The starting design was a 78-residue minibinder modelled against a type II toxin-antitoxin system PemK/MazF family toxin from Hymenobacteraceae. All structures and binding outcomes described here were computed, not measured.

Target sequence: MKYKQGDIVWINFPFTDGSQSKPRPALILSNTRVNDTGDYILVQITSKVRNDGLSLAISVNDYRLSPLLLTSYVRIHRIFTSNEALISSKISAVTDRFTQKVINQLILLLQ

Starting binder sequence: MKIRASLVQLEDDGDPPVKNPEAQAIFQESRRKFERKARRKEARMSPGERVHLGYSLQFKIDGKAYALVFSVDIRKKR

In silico complex, binder last:
């Protein structure tokens, strides 16, 4: 596997109709059972502030590597799967504690 | 060899095309450098070898944040 749980990556979404894919930042949530297949389960990252209670801020102390340039948020409900071929590069990474926090919040949405 | 190259403005989640000429200039110069790096890598690869290269850079111009993102999957012919 090329990427691991807690990595923040640039990922290309091919799904915009007729247009070129555009890279967006995303957090890898899946563990090695998924990642070893070359597939990943990810959640969207955005710099935009929303007031719907579905954003989890990424604080400076949540990063294990250099923080993203803008204050950024995990959009907890914006979960998706993708293949490693759509991942351009690793940007950064978050702590295991933060990753687990996101997973726990996601589970609450699926109960 | 097909290089994927994108320039995005981070405040817009990358949706609109970037029109800033300074950002475009940085993007085009960085793209040329990445292409040269990819070609040098391919030249050193063994027949049948497969490699993924990726590079990204975040920067600000006049208070706006941008990123350039490059990648390529290289497969050396057997």
């Amino acid at each position: 596997m090329k990427y691991k749980q807690g990595d923040i990556v640039w990922i290309n979404f091919p799904f915009t109709d007729g247009s070129q894919s555009k890279p967006r930042p995303a957090l890898i949530l899946s563990n090695t059972r998924v990642n070893d297949t070359g597939d990943y389960i990810l959640v969207q990252i955005t710099s935009k502030v929303r007031n719907d209670g579905l954003s989890l801020a990424i604080s400076v102390n949540d990063y294990r590597l250099s923080p993203l340039l803008l204050t950024s948020y995990v959009r907890i409900h914006r979960i998706f799967t993708s293949n490693e071929a759509l991942i351009s590069s690793k940007i950064s990474a978050v702590t295991d504690r933060f990753t687990q926090k996101v997973i726990n919040q996601l589970i609450l949405l699926l109960q | 060899m097909k290089i994927r190259a994108s320039l995005v403005q981070l405040e817009d989640d990358g949706d609109p095309p970037v029109k800033n000429p300074e950002a475009q200039a940085i993007f085009q110069e960085s793209r040329r450098k990445f292409e040269r790096k990819a070609r040098r890598k391919e030249a050193r690869m063994s027949p049948g070898e497969r490699v993924h290269l990726g590079y990204s850079l975040q920067f600000k111009i006049d208070g706006k944040a941008y990123a350039l993102v490059f990648s390529v999957d290289i497969r050396k012919k057997r």

The binder presented three strands and a loop. Its Ser56, Ala67 and Val69 lay against target Trp10, while its Ser6, Val8 and Val69 met target Pro23. On one side, binder His52 and Ser71 hydrogen-bonded to target Ser88. On the other, binder Leu10, Glu11, Gln58, Lys60 and Ala65 gathered around target Leu69 and Leu70, and the loop reached target Lys22, Ser47 and Lys48. Each round mutated the best design so far, called the parent, and was compared with it.

## Round 1: Glu11Asp and Ser56Gln

With Glu11Asp and Ser56Gln, predicted affinity was essentially unchanged. In the binder loop, the shorter Asp11 only grazed target Leu70, against which Glu11 had rested. On the second strand, Gln56 kept serine's hydrogen bond to target Trp10 and also reached Ile91. Neither mutation was retained.

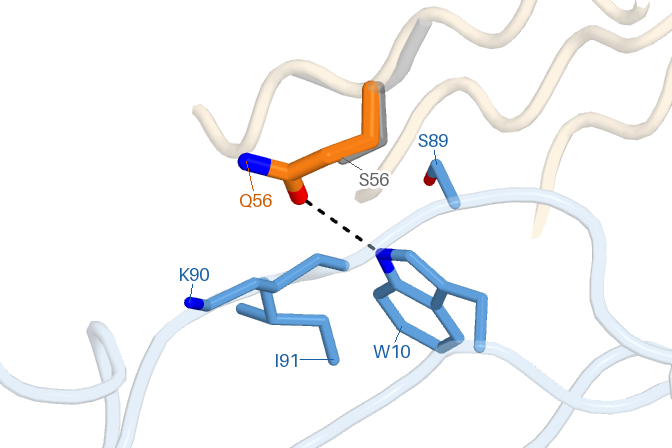
Ser56Gln near target Trp10 and Ile91, with the old side chain in gray, the new one in orange and target residues in blue. Only one of the repeated predictions is pictured each time, with dashes for its possible hydrogen bonds; only those that persist from model to model count as bonds in the text.

## Round 2: Ser71Ile

Ser71Ile ranked far lower and was discarded. Serine on the binder's third strand had hydrogen-bonded to target Ser88, whereas the variant could not be placed reliably on the target. A branched hydrocarbon side chain cannot make that bond and may have crowded the site.

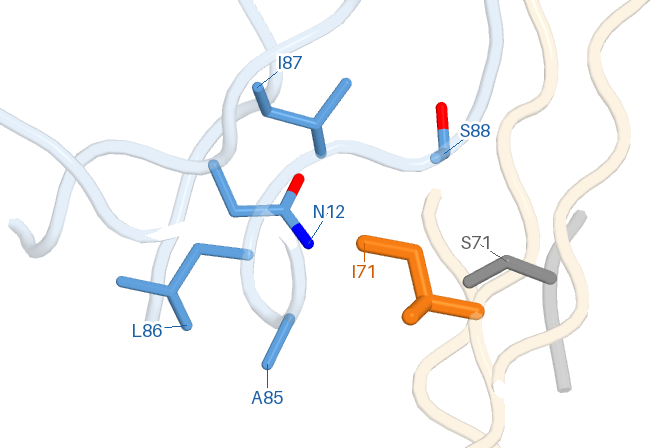
Ser71Ile beside target Asn12, Ile87 and Ser88.

## Round 3: Asp13Thr

Asp13Thr ranked level with the parent, which was kept. Both loop residues lay against target Lys48, suggesting that this contact did not require a negative charge. Binder Asp12 and Asp15 gained contacts with target Lys22, while binder Ser71 lost its hydrogen bond to target Ser88.

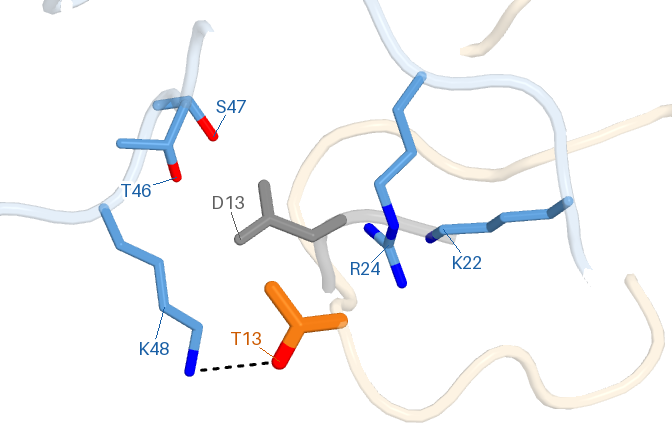
Asp13Thr with target Lys22, Thr46 and Lys48.

## Round 4: Val69Ile

Val69Ile made little difference to predicted affinity and was set aside. Like valine, isoleucine on the third strand touched target Trp10 and Pro23. The extra carbon found no new partner, and binder Val8 lost its contact with target Pro23.

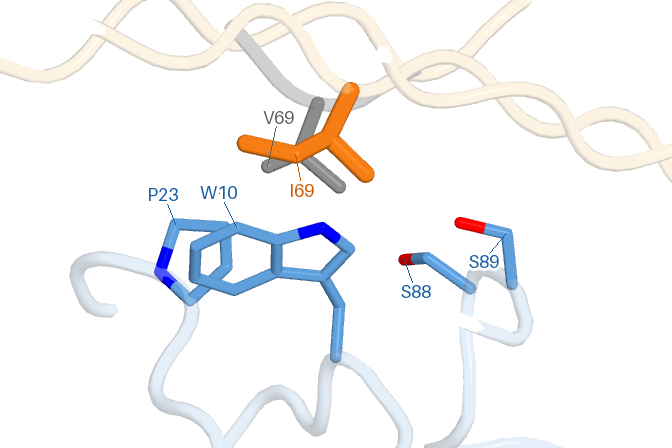
Val69Ile facing target Trp10 and Pro23.

## Round 5: Leu10Arg and Tyr55His

The variant carrying Leu10Arg and Tyr55His was predicted to bind about as well as the parent, and was not adopted. Binder Arg10 kept the backbone hydrogen bond to target Ser47 and the contact with Leu70, but traded packing on Trp10 for a hydrogen bond to Ser72. Binder position 55 only brushed target Ser89 with either side chain.

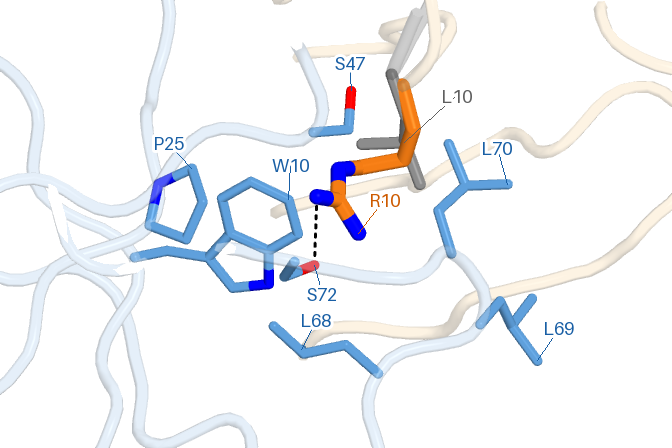
Leu10Arg among target Trp10, Ser47, Leu70 and Ser72.

## Round 6: His52Val

Predicted affinity fell with His52Val, so the parent stood. Histidine on the second strand had lain against target Lys2 and Ser88 and hydrogen-bonded to the Ser88 backbone. Valine made only a backbone hydrogen bond to Lys2, and its short, nonpolar side chain probably could not replace the imidazole.

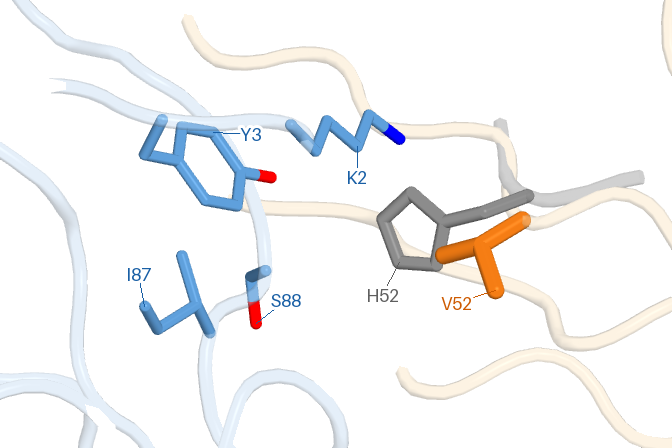
His52Val near target Lys2 and Ser88.

## Round 7: Leu10Phe and Asp13Gln

Leu10Phe with Asp13Gln left the ranking much the same, and neither was kept. Binder Phe10 still covered target Trp10 and Leu70 but lacked the backbone hydrogen bond to Ser47. Binder Gln13 exchanged contact with target Lys48 for a hydrogen bond to Arg24, so the loop appeared to accept alternative arrangements.

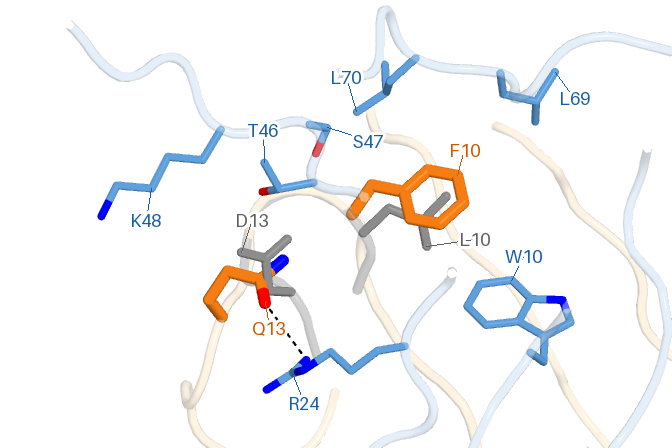
Leu10Phe and Asp13Gln with target Trp10, Arg24, Lys48 and Leu70.

## Round 8: Asp12Asn and Ala67Phe

Asp12Asn and Ala67Phe together were predicted to bind far worse and were dropped. Binder position 12 went from skimming target Lys48 to having no stable partner. On the third strand, Phe67 touched target Ile91 as well as Trp10, but binder Ser56 lost its hold on Trp10. The large ring may have displaced that serine, although neither mutation was tested alone.

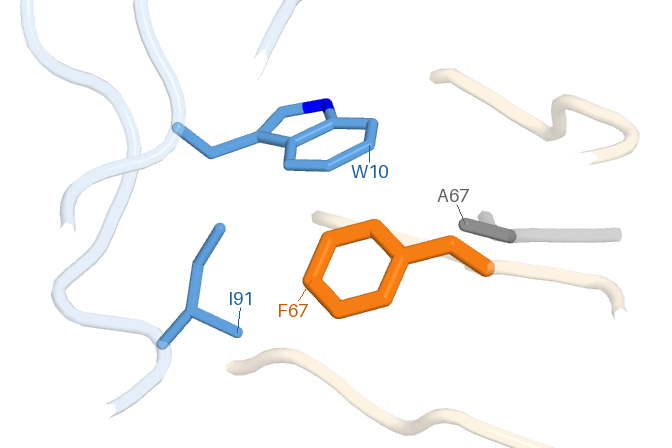
Ala67Phe against target Trp10 and Ile91.

## Round 9: Val8Ile

Val8Ile ranked higher and became the parent. Valine on the first strand had touched target Pro23, whereas the longer isoleucine reached Trp10, plausibly covering more of its hydrophobic ring. Binder His52 also gained a hydrogen bond to the target Ile87 backbone and lost contact with Lys2.

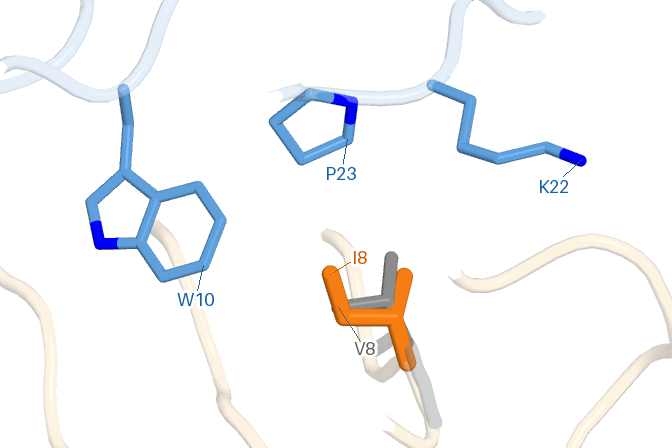
Val8Ile with target Trp10, Lys22 and Pro23.

## Round 10: Asp13Glu

Predicted affinity held steady with Asp13Glu, and the parent remained. Glutamate reproduced aspartate's contacts in this parent, with target Arg24, Thr46 and Lys48. Nearby, binder Ile8 shifted from target Trp10 to Lys22 and Pro23, and the loop lost backbone hydrogen bonds to target Ser47 and Lys22.

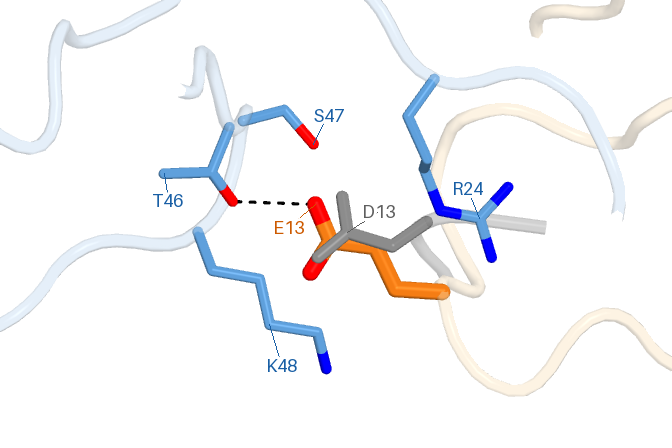
Asp13Glu beside target Arg24, Thr46 and Lys48.

## Round 11: Ser71Asp

Predicted affinity rose with Ser71Asp, which was carried forward. Aspartate, like serine, touched and hydrogen-bonded to target Ser88, while binder His52 shifted some contact from target Ile87 and Ser88 to Lys2. A carboxylate can be a stronger hydrogen-bond acceptor than a hydroxyl, but the contacts alone did not explain the gain.

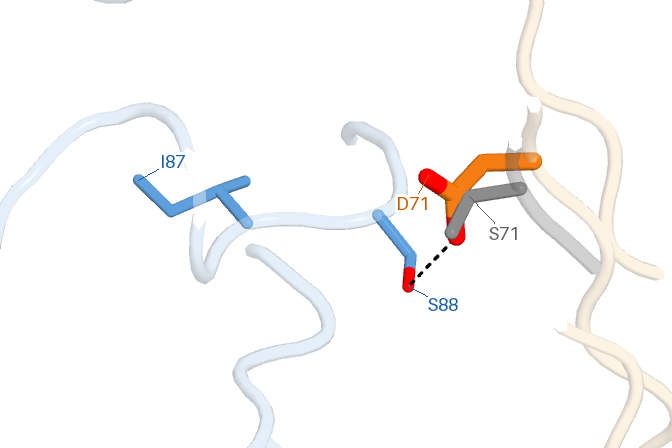
Ser71Asp next to target Ile87 and Ser88.

## Round 12: Asp71Trp

Asp71Trp was predicted to bind far worse, and aspartate stayed. Tryptophan lay against target Asn12 and Ser88 without the hydrogen bond to Ser88, and binder Arg4 lost a hydrogen bond to the target Ala85 backbone. Together with Ser71Ile, this suggested that the site suited small polar residues rather than bulky hydrophobic ones.

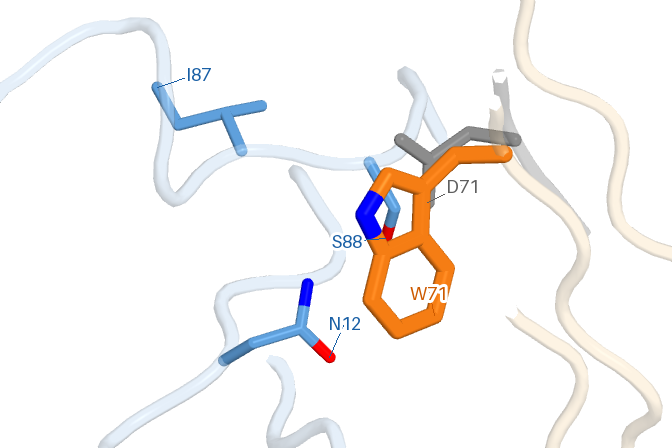
Asp71Trp near target Asn12 and Ser88.

## Round 13: Ser56Asn and Lys60Arg

The combination of Ser56Asn and Lys60Arg was predicted to bind better and became the parent. Binder Asn56 stayed against target Trp10 but hydrogen-bonded instead to Ser89 and the Lys90 backbone. Binder Arg60 hydrogen-bonded to the backbone of target Leu69, which lysine had simply touched, and binder Phe70 gained a backbone hydrogen bond to target Ser88. These polar contacts may have secured the strands, but the credit could not be divided between the mutations.

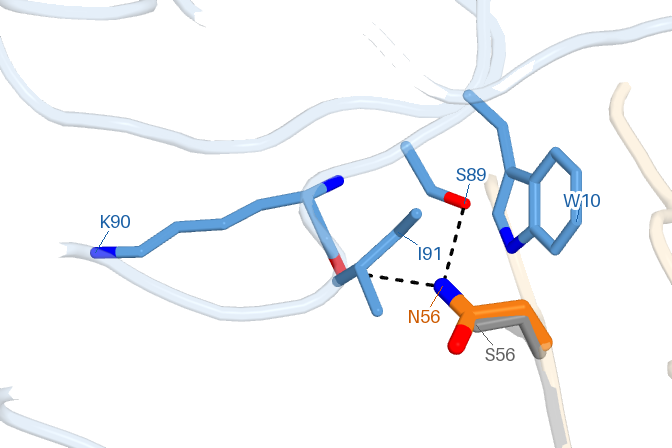
Ser56Asn with target Trp10, Ser89 and Lys90.

## Round 14: Asp13Glu and Glu49Gln

Predicted affinity was higher with Asp13Glu and Glu49Gln, and both were kept. Binder Glu13 preserved the contacts with target Thr46 and Lys48, and added packing on Thr46 and a hydrogen bond to the Ser47 backbone. Binder position 49, on the second strand, had no lasting target contact before or after. Since Asp13Glu alone had been neutral in round 10, the gain may have depended on the newer parent or on removing the charge at position 49.

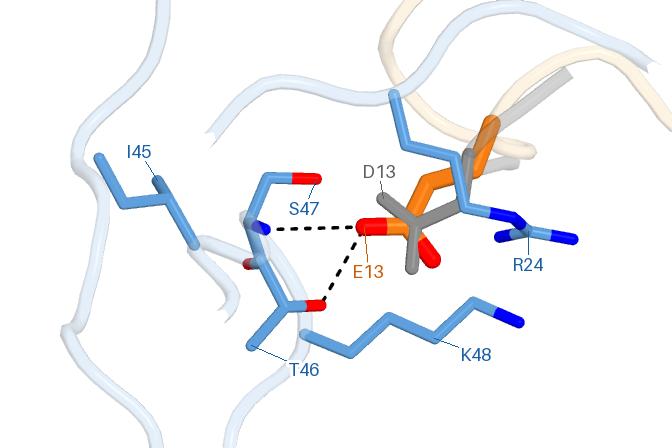
Asp13Glu alongside target Thr46, Ser47 and Lys48.

## Round 15: His52Lys and Arg60Met

His52Lys with Arg60Met ranked lower and was not retained. Binder Lys52 hydrogen-bonded to the backbone of target Ala85 and Ile87 instead of Ser88. Binder Met60 touched target Leu69 but could not reproduce arginine's hydrogen bond. Either change could have been responsible.

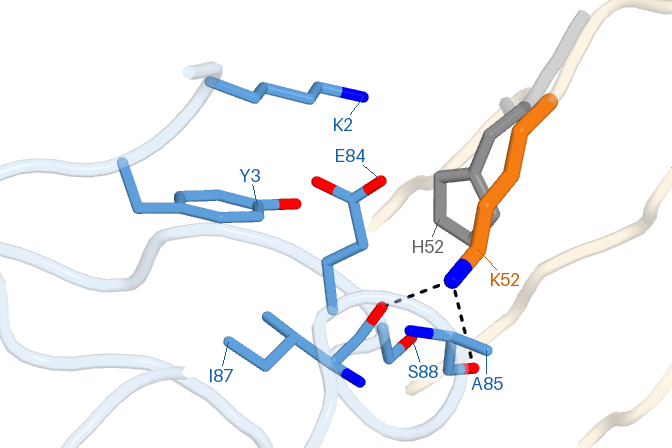
His52Lys near target Ala85, Ile87 and Ser88.

## Round 16: His52Val

In this later parent, His52Val was predicted to bind worse and was discarded. Valine lost the hydrogen bond to the target Ser88 backbone and scarcely reached Lys2, while binder Arg4 lost its bond to target Ala85. A new salt bridge between binder Asp15 and target Arg24 apparently did not compensate.

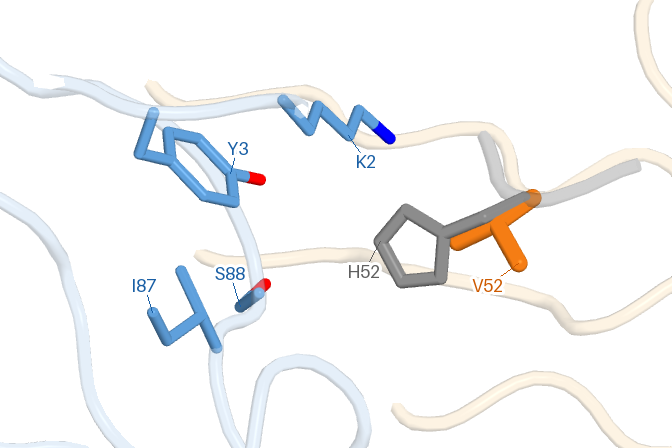
His52Val with target Lys2, Ile87 and Ser88.

## Round 17: Glu11Met and Gly54Arg

Predicted affinity fell sharply with Glu11Met and Gly54Arg, leaving the parent in place. Binder Glu11 had rested on target Leu70, and binder Gly54, on the second strand, had just skirted target Ser88 and Ser89. No dependable binding mode emerged for the variant. Arginine may not have fitted in glycine's place, though the methionine could also have contributed.

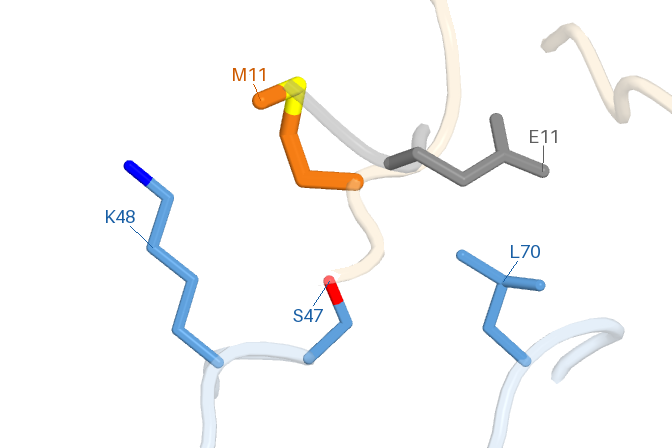
Glu11Met near target Lys48 and Leu70, with the variant laid onto the parent's pose.

## Round 18: His52Tyr and Asn56Leu

His52Tyr and Asn56Leu together ranked far lower and were dropped. The variant's position on the target was uncertain, so its contacts could not be assessed. The mutations replaced the binder side chains that had hydrogen-bonded to target Ser88, Ser89 and Lys90. Leucine cannot form such bonds and tyrosine may have been too long, but their effects were not separated.

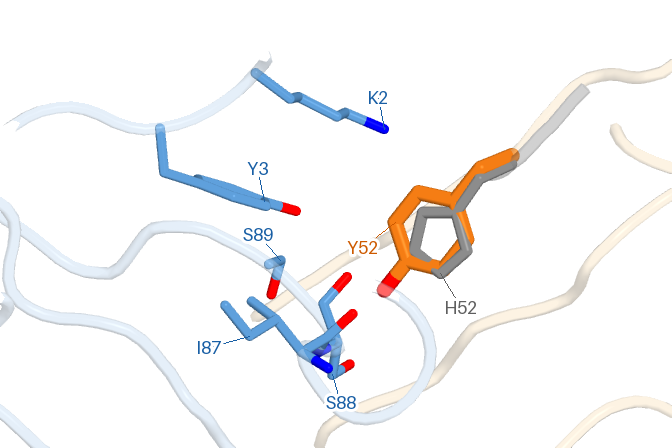
His52Tyr near target Lys2, Ser88 and Ser89, with the variant superimposed on the parent's pose.

## The final design

The best design came from round 14 and carried Val8Ile, Asp13Glu, Glu49Gln, Ser56Asn, Lys60Arg and Ser71Asp. It was predicted to bind far better than the start, with a confidently modelled interface.

Final binder sequence: MKIRASLIQLEDEGDPPVKNPEAQAIFQESRRKFERKARRKEARMSPGQRVHLGYNLQFRIDGKAYALVFDVDIRKKR

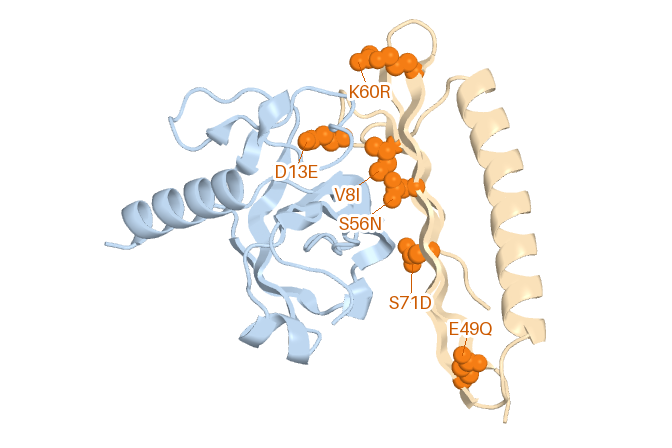
The final complex, with the target in pale blue, the binder in pale orange and side chains that differ from the start as orange spheres.

The predictions favored moderately sized hydrophobic residues over target Trp10 and Pro23, supplied by binder Ile8 and Val69, with Leu10 and Ala67 also covering Trp10. Along target Ser88 to Lys90, they favored hydrogen-bonding side chains: histidine at binder position 52, asparagine at 56 and a small polar residue at 71, preferably aspartate, which also bonded to target Asn12 in the final model. Binder Gln58 and Arg60 engaged the target Leu69 backbone, and Glu13 reached target Thr46 to Lys48. The evidence for Asn56, Arg60 and Glu13 came from paired mutations, and loop positions 10 and 13 tolerated varied chemistry.

The predictions most clearly disfavored bulky hydrophobic residues at binder position 71 and valine in place of His52. Less certainly, since each was tested only in a pair, they argued against large side chains at positions 54 and 67 and a nonpolar one at 56.